# Fitting a nanobody to a RelE/ParE toxin

The starting design is a 118-residue nanobody that sits with its CDR2 and CDR3 loops against the target, a type II toxin-antitoxin system RelE/ParE family toxin from Runella. Every structure here is modelled, and every verdict on binding is a prediction rather than a measurement.

Target sequence: MAKARLTKEAREDLENIFFELSEYSDAYAKDWTDDFFHQMELLEKFPHLGKIVAKMQMKSLREILVGKYNVTYAVSEEDILVLAIRHSSLK

Starting nanobody: EVQLVESGGGLVQPGGSLRLSCTASGMIDRISAMGWYRQAPGNQRELAATIYGDGETRYADSVKGRFTISRDKNTVYLQMNSLKPEDTAVYYCHLIAVTSSGRFREYWGQGTQVTVSS

Structure prediction before any mutation:
């Protein structure tokens, strides 16, 4: 039963992404944001969906892709903490 | 176009065993999780067991020690031992997969009835 939280830095990333996408299309920005929060809901139910980036003791650092953005998050027992949301060069 | 085909449900006496299976087919880039939810009459659908793509498993407290989930490629199995009347439910295969769009999608089977009755 994981709860997803964003660090201050990740919240700023999310806000910046929304504004940048809105410059291209309000509809696209909305679709991406809806997808982001849908993926967060899935991670709350299934914290280990993301690809392992690093694993230590009782924690793992994991990554999912939302559109062209990598979402990096830490899993510690019952909690998910989103650390960063960065544009991916994966094309 | 992803399809889930379930089998293995039925009627069994308390203390008995059943083995459910579910095969996923279609255009799937990566299976991120497969598992089983169950829904008893009058109740909400609840998670019974999940196996992640890397083999890690998770179980509801009510089935730990009695149910074992396993996966072989696109097929997930649920071995149900020491069955109890409260295990009576429709069991739904559940798949979380990544498609070519790079986003997780959920897929559900049509459900298979498990009835535990003396």

Numbering runs sequentially along each chain, without an antibody scheme. The binder's Tyr37, Thr50, Tyr52, His94 and Ile96 gather around target Phe46, and Tyr52 also reaches His48 and Leu49 in the same loop. Binder Arg103, Phe104 and Glu106 meet a target helix at Asp35, Gln39 and Leu42. Each variant is compared with the baseline, the best design so far.

## The Phe46 loop and its neighboring helix

Does R30L+I96W gain or lose predicted affinity? It loses heavily, and no reliable pose emerges. Binder Arg30 has no steady contact to give up, but Ile96 rests against target Phe46 and Leu49, where tryptophan may be too bulky.

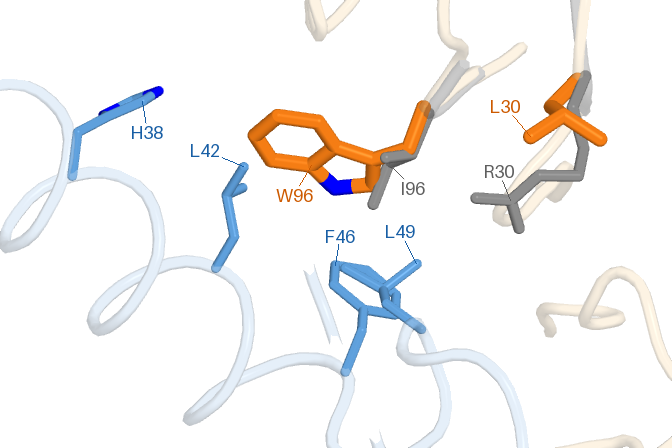
I96W and R30L laid onto the earlier pose near target Leu42, Phe46 and Leu49, with old side chains gray, new ones orange and target residues blue. Only one of the repeated predictions is pictured each time, with dashes for its possible hydrogen bonds; some don't hold up in repeat predictions, and the text doesn't count them.

Is S32D+R103K favourable for predicted binding? It is strongly unfavourable, leaving the placement uncertain. Lysine keeps the charge that pairs binder Arg103 with target Asp35, though with different geometry, while aspartate brings a charge near the target's oily Leu49. Either could be responsible.

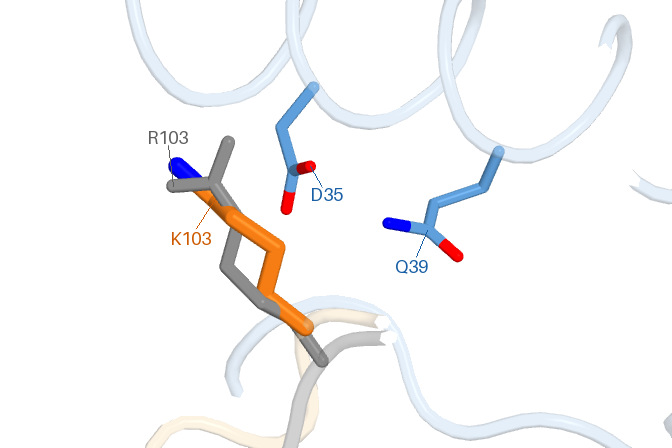
R103K beside target Asp35 and Gln39.

Would I96L+R103N hold the target more firmly? No, far less firmly, by prediction, with no dependable pose. Asparagine cannot keep the salt bridge to target Asp35, and leucine branches differently from isoleucine, perhaps spoiling the fit against target Phe46 and Leu49.

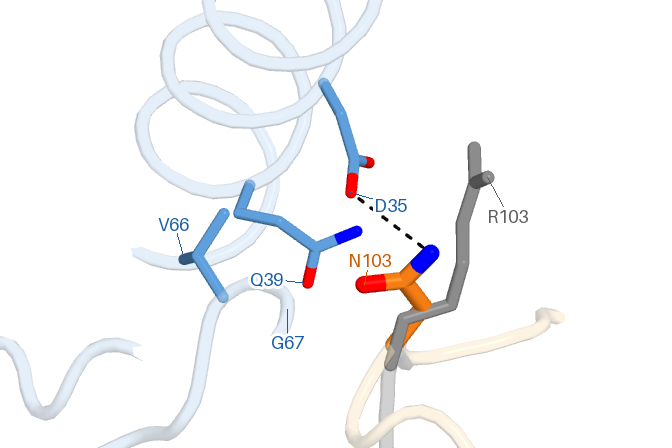
R103N with target Asp35, Gln39, Val66 and Gly67.

Does computed binding rise after A33L+Y52V+E56S+R103K? No, it falls sharply, and the complex is poorly defined. The changes remove the binder's Tyr52 ring from the target loop and shorten Glu56, which hydrogen-bonds to target His48. Their effects cannot be separated from those at 33 and 103.

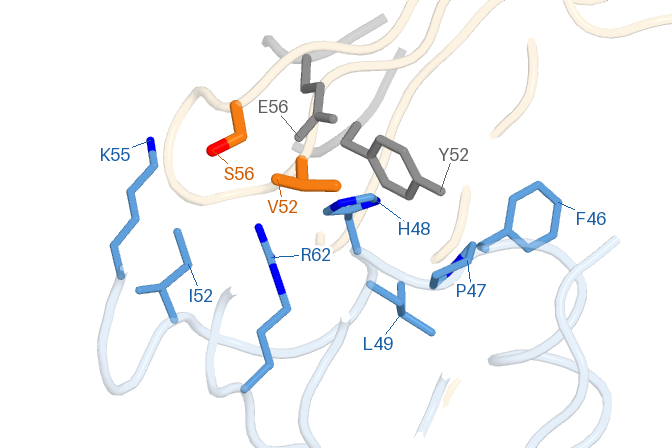
Y52V and E56S near target Phe46, His48 and Leu49.

Should we expect I96K+R103I to bind less well? Yes, much weaker binding is expected, without a credible pose. Charge arrives beside the target's hydrophobic Phe46 and Leu49 and disappears opposite its acidic Asp35, plausibly a mismatch at both sites.

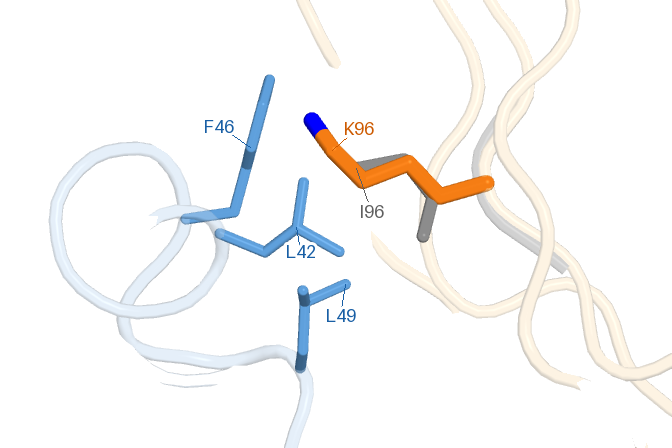
I96K laid onto the earlier pose beside target Leu42, Phe46 and Leu49.

Which way does predicted affinity move with S32F+T50I? Steeply down, and the binder finds no convincing position. Binder Ser32 only grazes target Leu49 and Thr50 lies against Phe46, so larger replacements may crowd that loop.

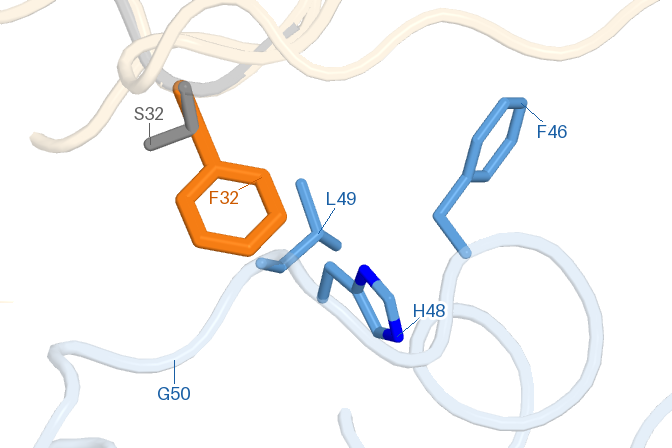
S32F laid onto the earlier pose near target Phe46, His48 and Leu49.

Does A33N+Y52L+I96Y+F104Y help or hurt modelled binding? It hurts greatly, again leaving the pose unresolved. Binder Tyr52, Ile96 and Phe104 all contact target Leu49, so reshaping them together may disrupt a shared hydrophobic patch. The starting design remains the baseline.

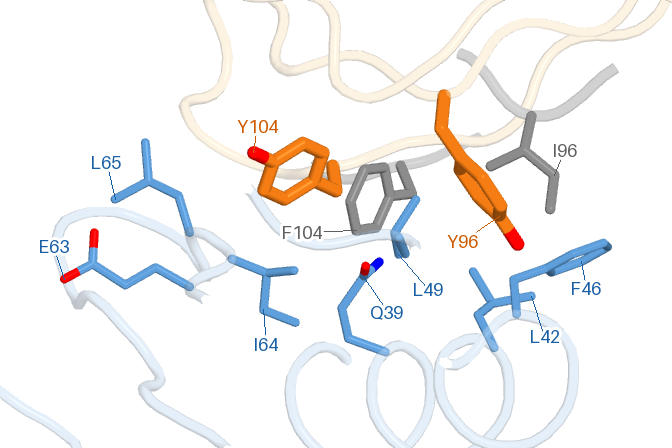
F104Y and I96Y around target Gln39, Leu42, Phe46 and Leu49.

## The rim from His48 to Gly67

Would E56G+G102S give a firmer hold? No, the predicted hold is about the same, and the baseline stays. Binder Gly56 loses contact with target His48, and Ser102 merely brushes Leu65 and Gly67. New contacts may compensate: binder Arg30 meets target Lys51, while binder Asp54 touches Ile52 and forms a salt bridge with Arg62.

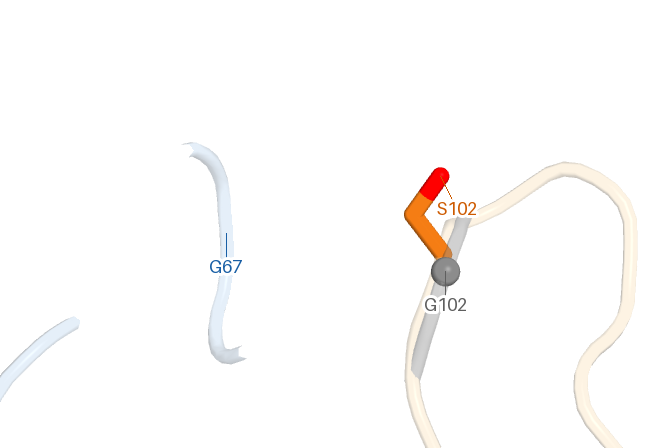
G102S beside target Gly67.

Does predicted binding rise after R58E+R103S? Yes, it rises, and this variant becomes the baseline. Binder Glu58 gives up arginine's hydrogen bond to the target's Lys45 backbone. Ser103 trades the salt bridge for hydrogen bonds to target Asp35 and the Gly67 backbone. Linking helix and loop may matter more than pairing charges, although neither change is tested alone.

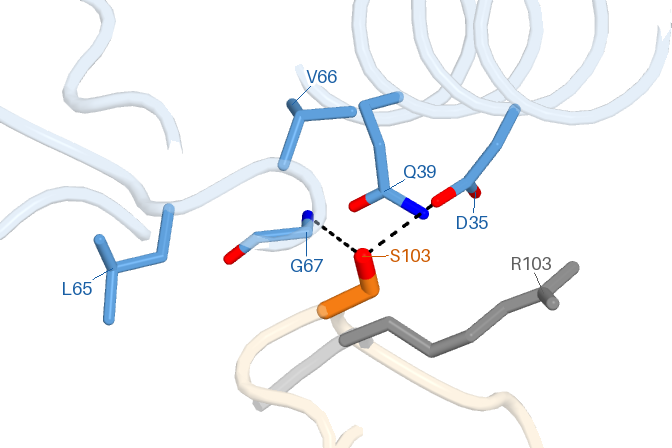
R103S with target Asp35, Gln39 and Gly67.

## Around Gln39

Is A33T+F104G expected to bind less well? No, comparable binding is expected, so neither change is kept. Binder Gly104 loses the ring's packing against target Gln39, Leu49 and Ile64 but retains the backbone hydrogen bond to Gln39. Binder Thr33 now meets target Phe46, Ser32 settles against Leu49, and Asp54 pairs with Arg62, perhaps offsetting the loss.

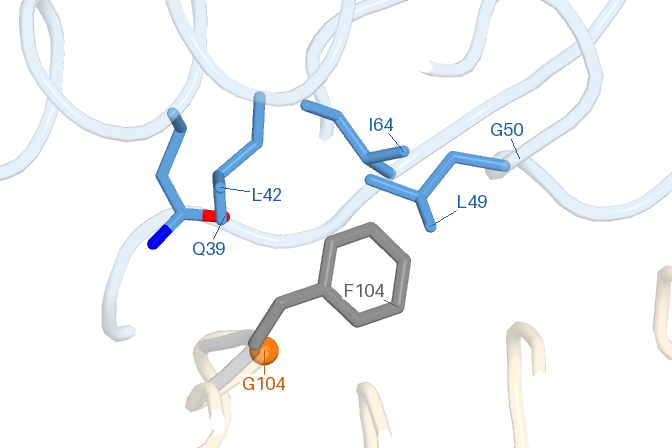
F104G near target Gln39, Leu49 and Ile64.

Does S32N+F104N gain or lose predicted affinity? It gains, and both changes carry forward. Binder Asn104 keeps the backbone hydrogen bond to target Gln39 and adds one through its side chain, a natural pairing of amides that may help. Binder Asn32 still only skims target Leu49, while the bridge from binder Asp54 to target Arg62 appears here too.

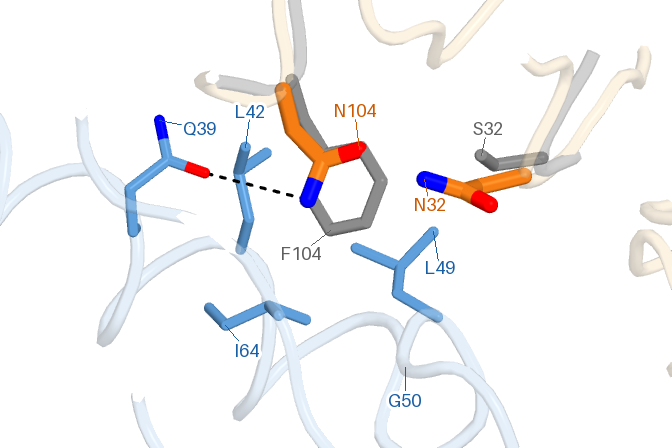
F104N and S32N near target Gln39, Leu49 and Ile64.

## Between Asp35 and the Leu65 strand

Is A97L+S103Y favourable or unfavourable? Neither; it looks neutral in the model, and the baseline stands. Binder Leu97 makes no lasting contact. Tyr103 replaces serine's hydrogen bonds with packing against target Asp35, Gln39, Val66 and Gly67. Binder Gly102 gains a backbone bond to target Gly67 and Ile96 reaches Leu42, but Asn104 loses its side-chain bond to Gln39, so the effects may cancel.

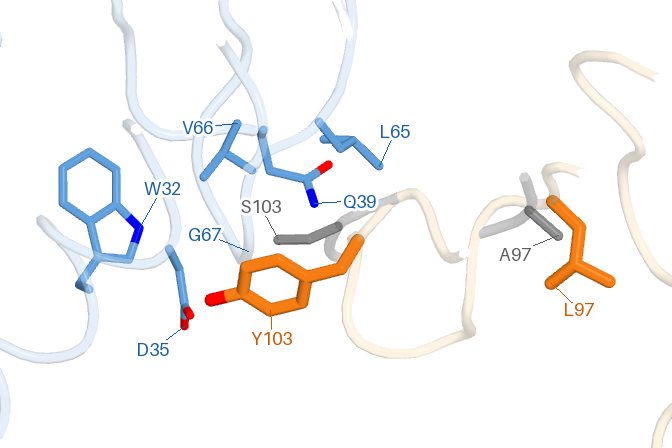
S103Y and A97L with target Asp35, Gln39, Val66 and Gly67.

Would Y52I+E56S+S103Y+N104L grip more firmly? No, the predicted grip is far weaker, with no trustworthy pose. Binder Leu104 cannot hydrogen-bond through its side chain, and Ser56 has less reach toward target His48. Since Tyr103 has just been tolerated, a likelier suspect is the loss of binder Tyr52, whose ring spans target Phe46, His48 and Leu49.

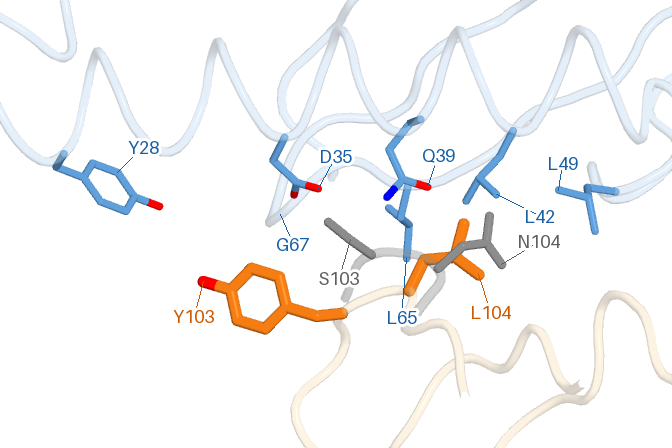
S103Y and N104L laid onto the earlier pose near target Asp35, Gln39 and Leu49.

Does modelled binding rise after R30L+S103R? No, it falls. Binder Leu30 stays clear of the target, while Arg103 pairs with target Asp31 and abandons serine's bonds to Asp35 and Gly67. Binder Arg105 and Glu106 gain salt bridges to target Asp35 and Lys45, yet these apparently cannot make up the difference.

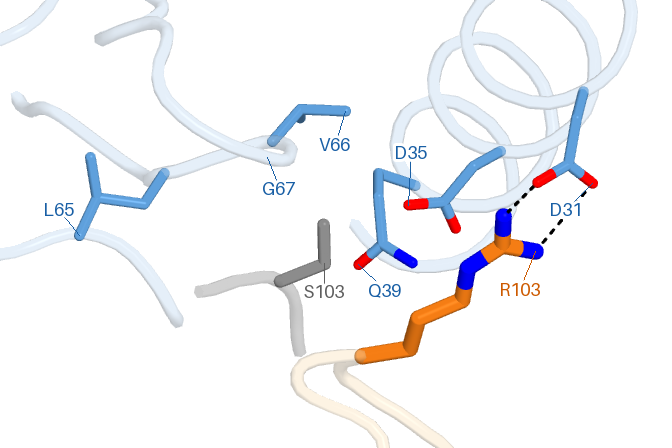
S103R with target Asp31, Asp35 and Gly67.

Should G53S+E56I+V98L+S103Y bind less well? No, better binding is predicted, and it becomes the baseline. Binder Leu98 reaches target Leu65, which valine does not, Ile56 lies against His48 without a hydrogen bond, and Ser53 makes no steady contact. Tyr103 covers target Asp35, Val66 and Gly67.

As in the earlier neutral tyrosine variant, binder Gly102 bonds to target Gly67, Ile96 reaches Leu42 and Asn104 loses its side-chain bond. The gain may therefore come from Leu98, Ile56 or binder Asp54's added packing on target Ile52.

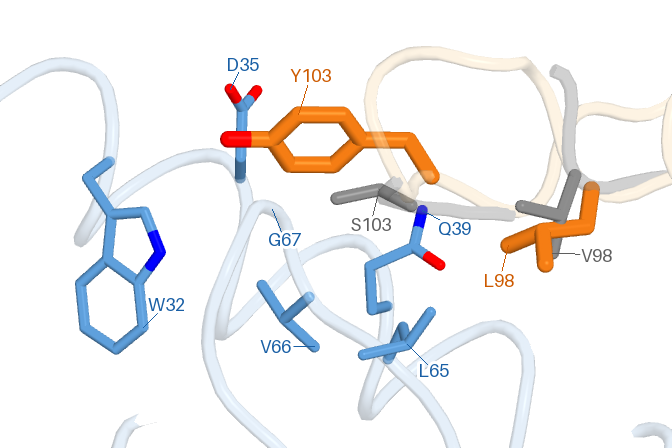
S103Y and V98L beside target Asp35, Leu65, Val66 and Gly67.

## The patch at Leu42, Leu49 and Ile64

Does S101F+N104M gain or lose computed affinity? Neither, so the baseline is unchanged. Binder Phe101 hardly meets target Gly67. Met104 keeps the backbone bond and nestles against target Gln39, Leu42, Leu49 and Ile64, while binder Arg30 and Asn32 bond to the Leu49 backbone. The contacts do not explain why this brings no gain.

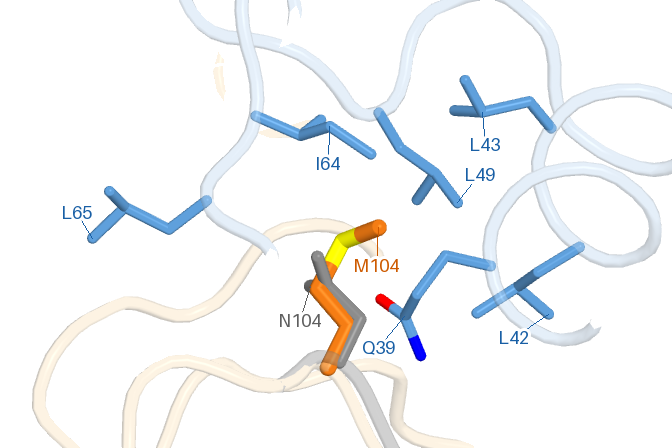
N104M among target Gln39, Leu42, Leu49 and Ile64.

Is E58R+N104F favourable for predicted binding? It is unfavourable. Restored binder Arg58 bonds to target His48 and Glu78, and Phe104 contacts Leu42, Leu49 and Ile64. However, binder Asp54 loses its packing on target Ile52 and Leu98 leaves Leu65, suggesting a shift that costs more than it gains.

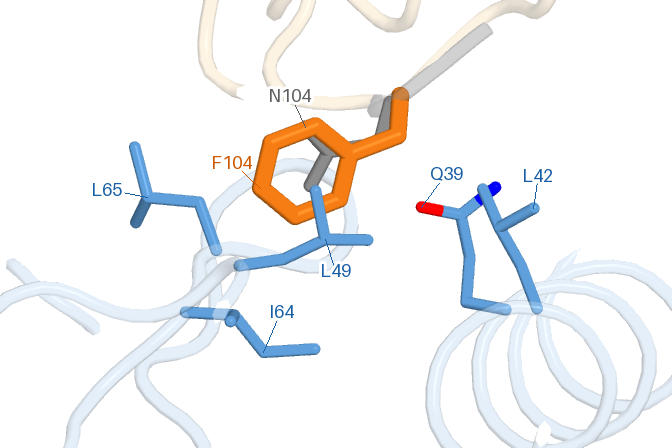
N104F among target Gln39, Leu42, Leu49 and Ile64.

## What this target wants

The best design is the G53S+E56I+V98L+S103Y variant, which inherits S32N, R58E and F104N. It has a confidently modelled interface and is predicted to bind far better than the start.

Final nanobody: EVQLVESGGGLVQPGGSLRLSCTASGMIDRINAMGWYRQAPGNQRELAATIYSDGITEYADSVKGRFTISRDKNTVYLQMNSLKPEDTAVYYCHLIALTSSGYNREYWGQGTQVTVSS

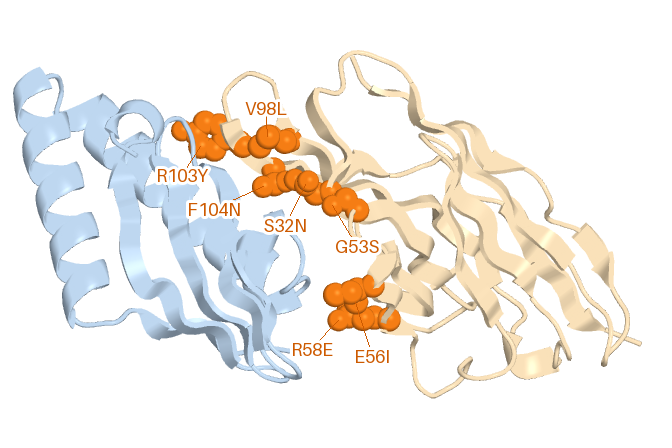
The final complex, with the target pale blue, the binder pale orange and side chains that differ from the start as orange spheres.

The predictions favor keeping binder Tyr37, Thr50, Tyr52, His94 and Ile96 around target Phe46. Every variant replacing Thr50, Tyr52 or Ile96 loses its pose, though always alongside other changes.

Around that core, they favor hydrophobic binder residues at 56 and 98 against target His48 and Leu65, and acidic Asp54 and Glu106 opposite target Arg62 and Lys45. Binder position 103 does best with serine or tyrosine spanning target Asp35 and Gly67. At binder position 104, the backbone bond to target Gln39 is the constant, and a modest polar side chain suffices.

They argue against bulk or charge at binder position 96, losing the ring at 52, and returning to arginine at 103 or to the Arg58 and Phe104 pair.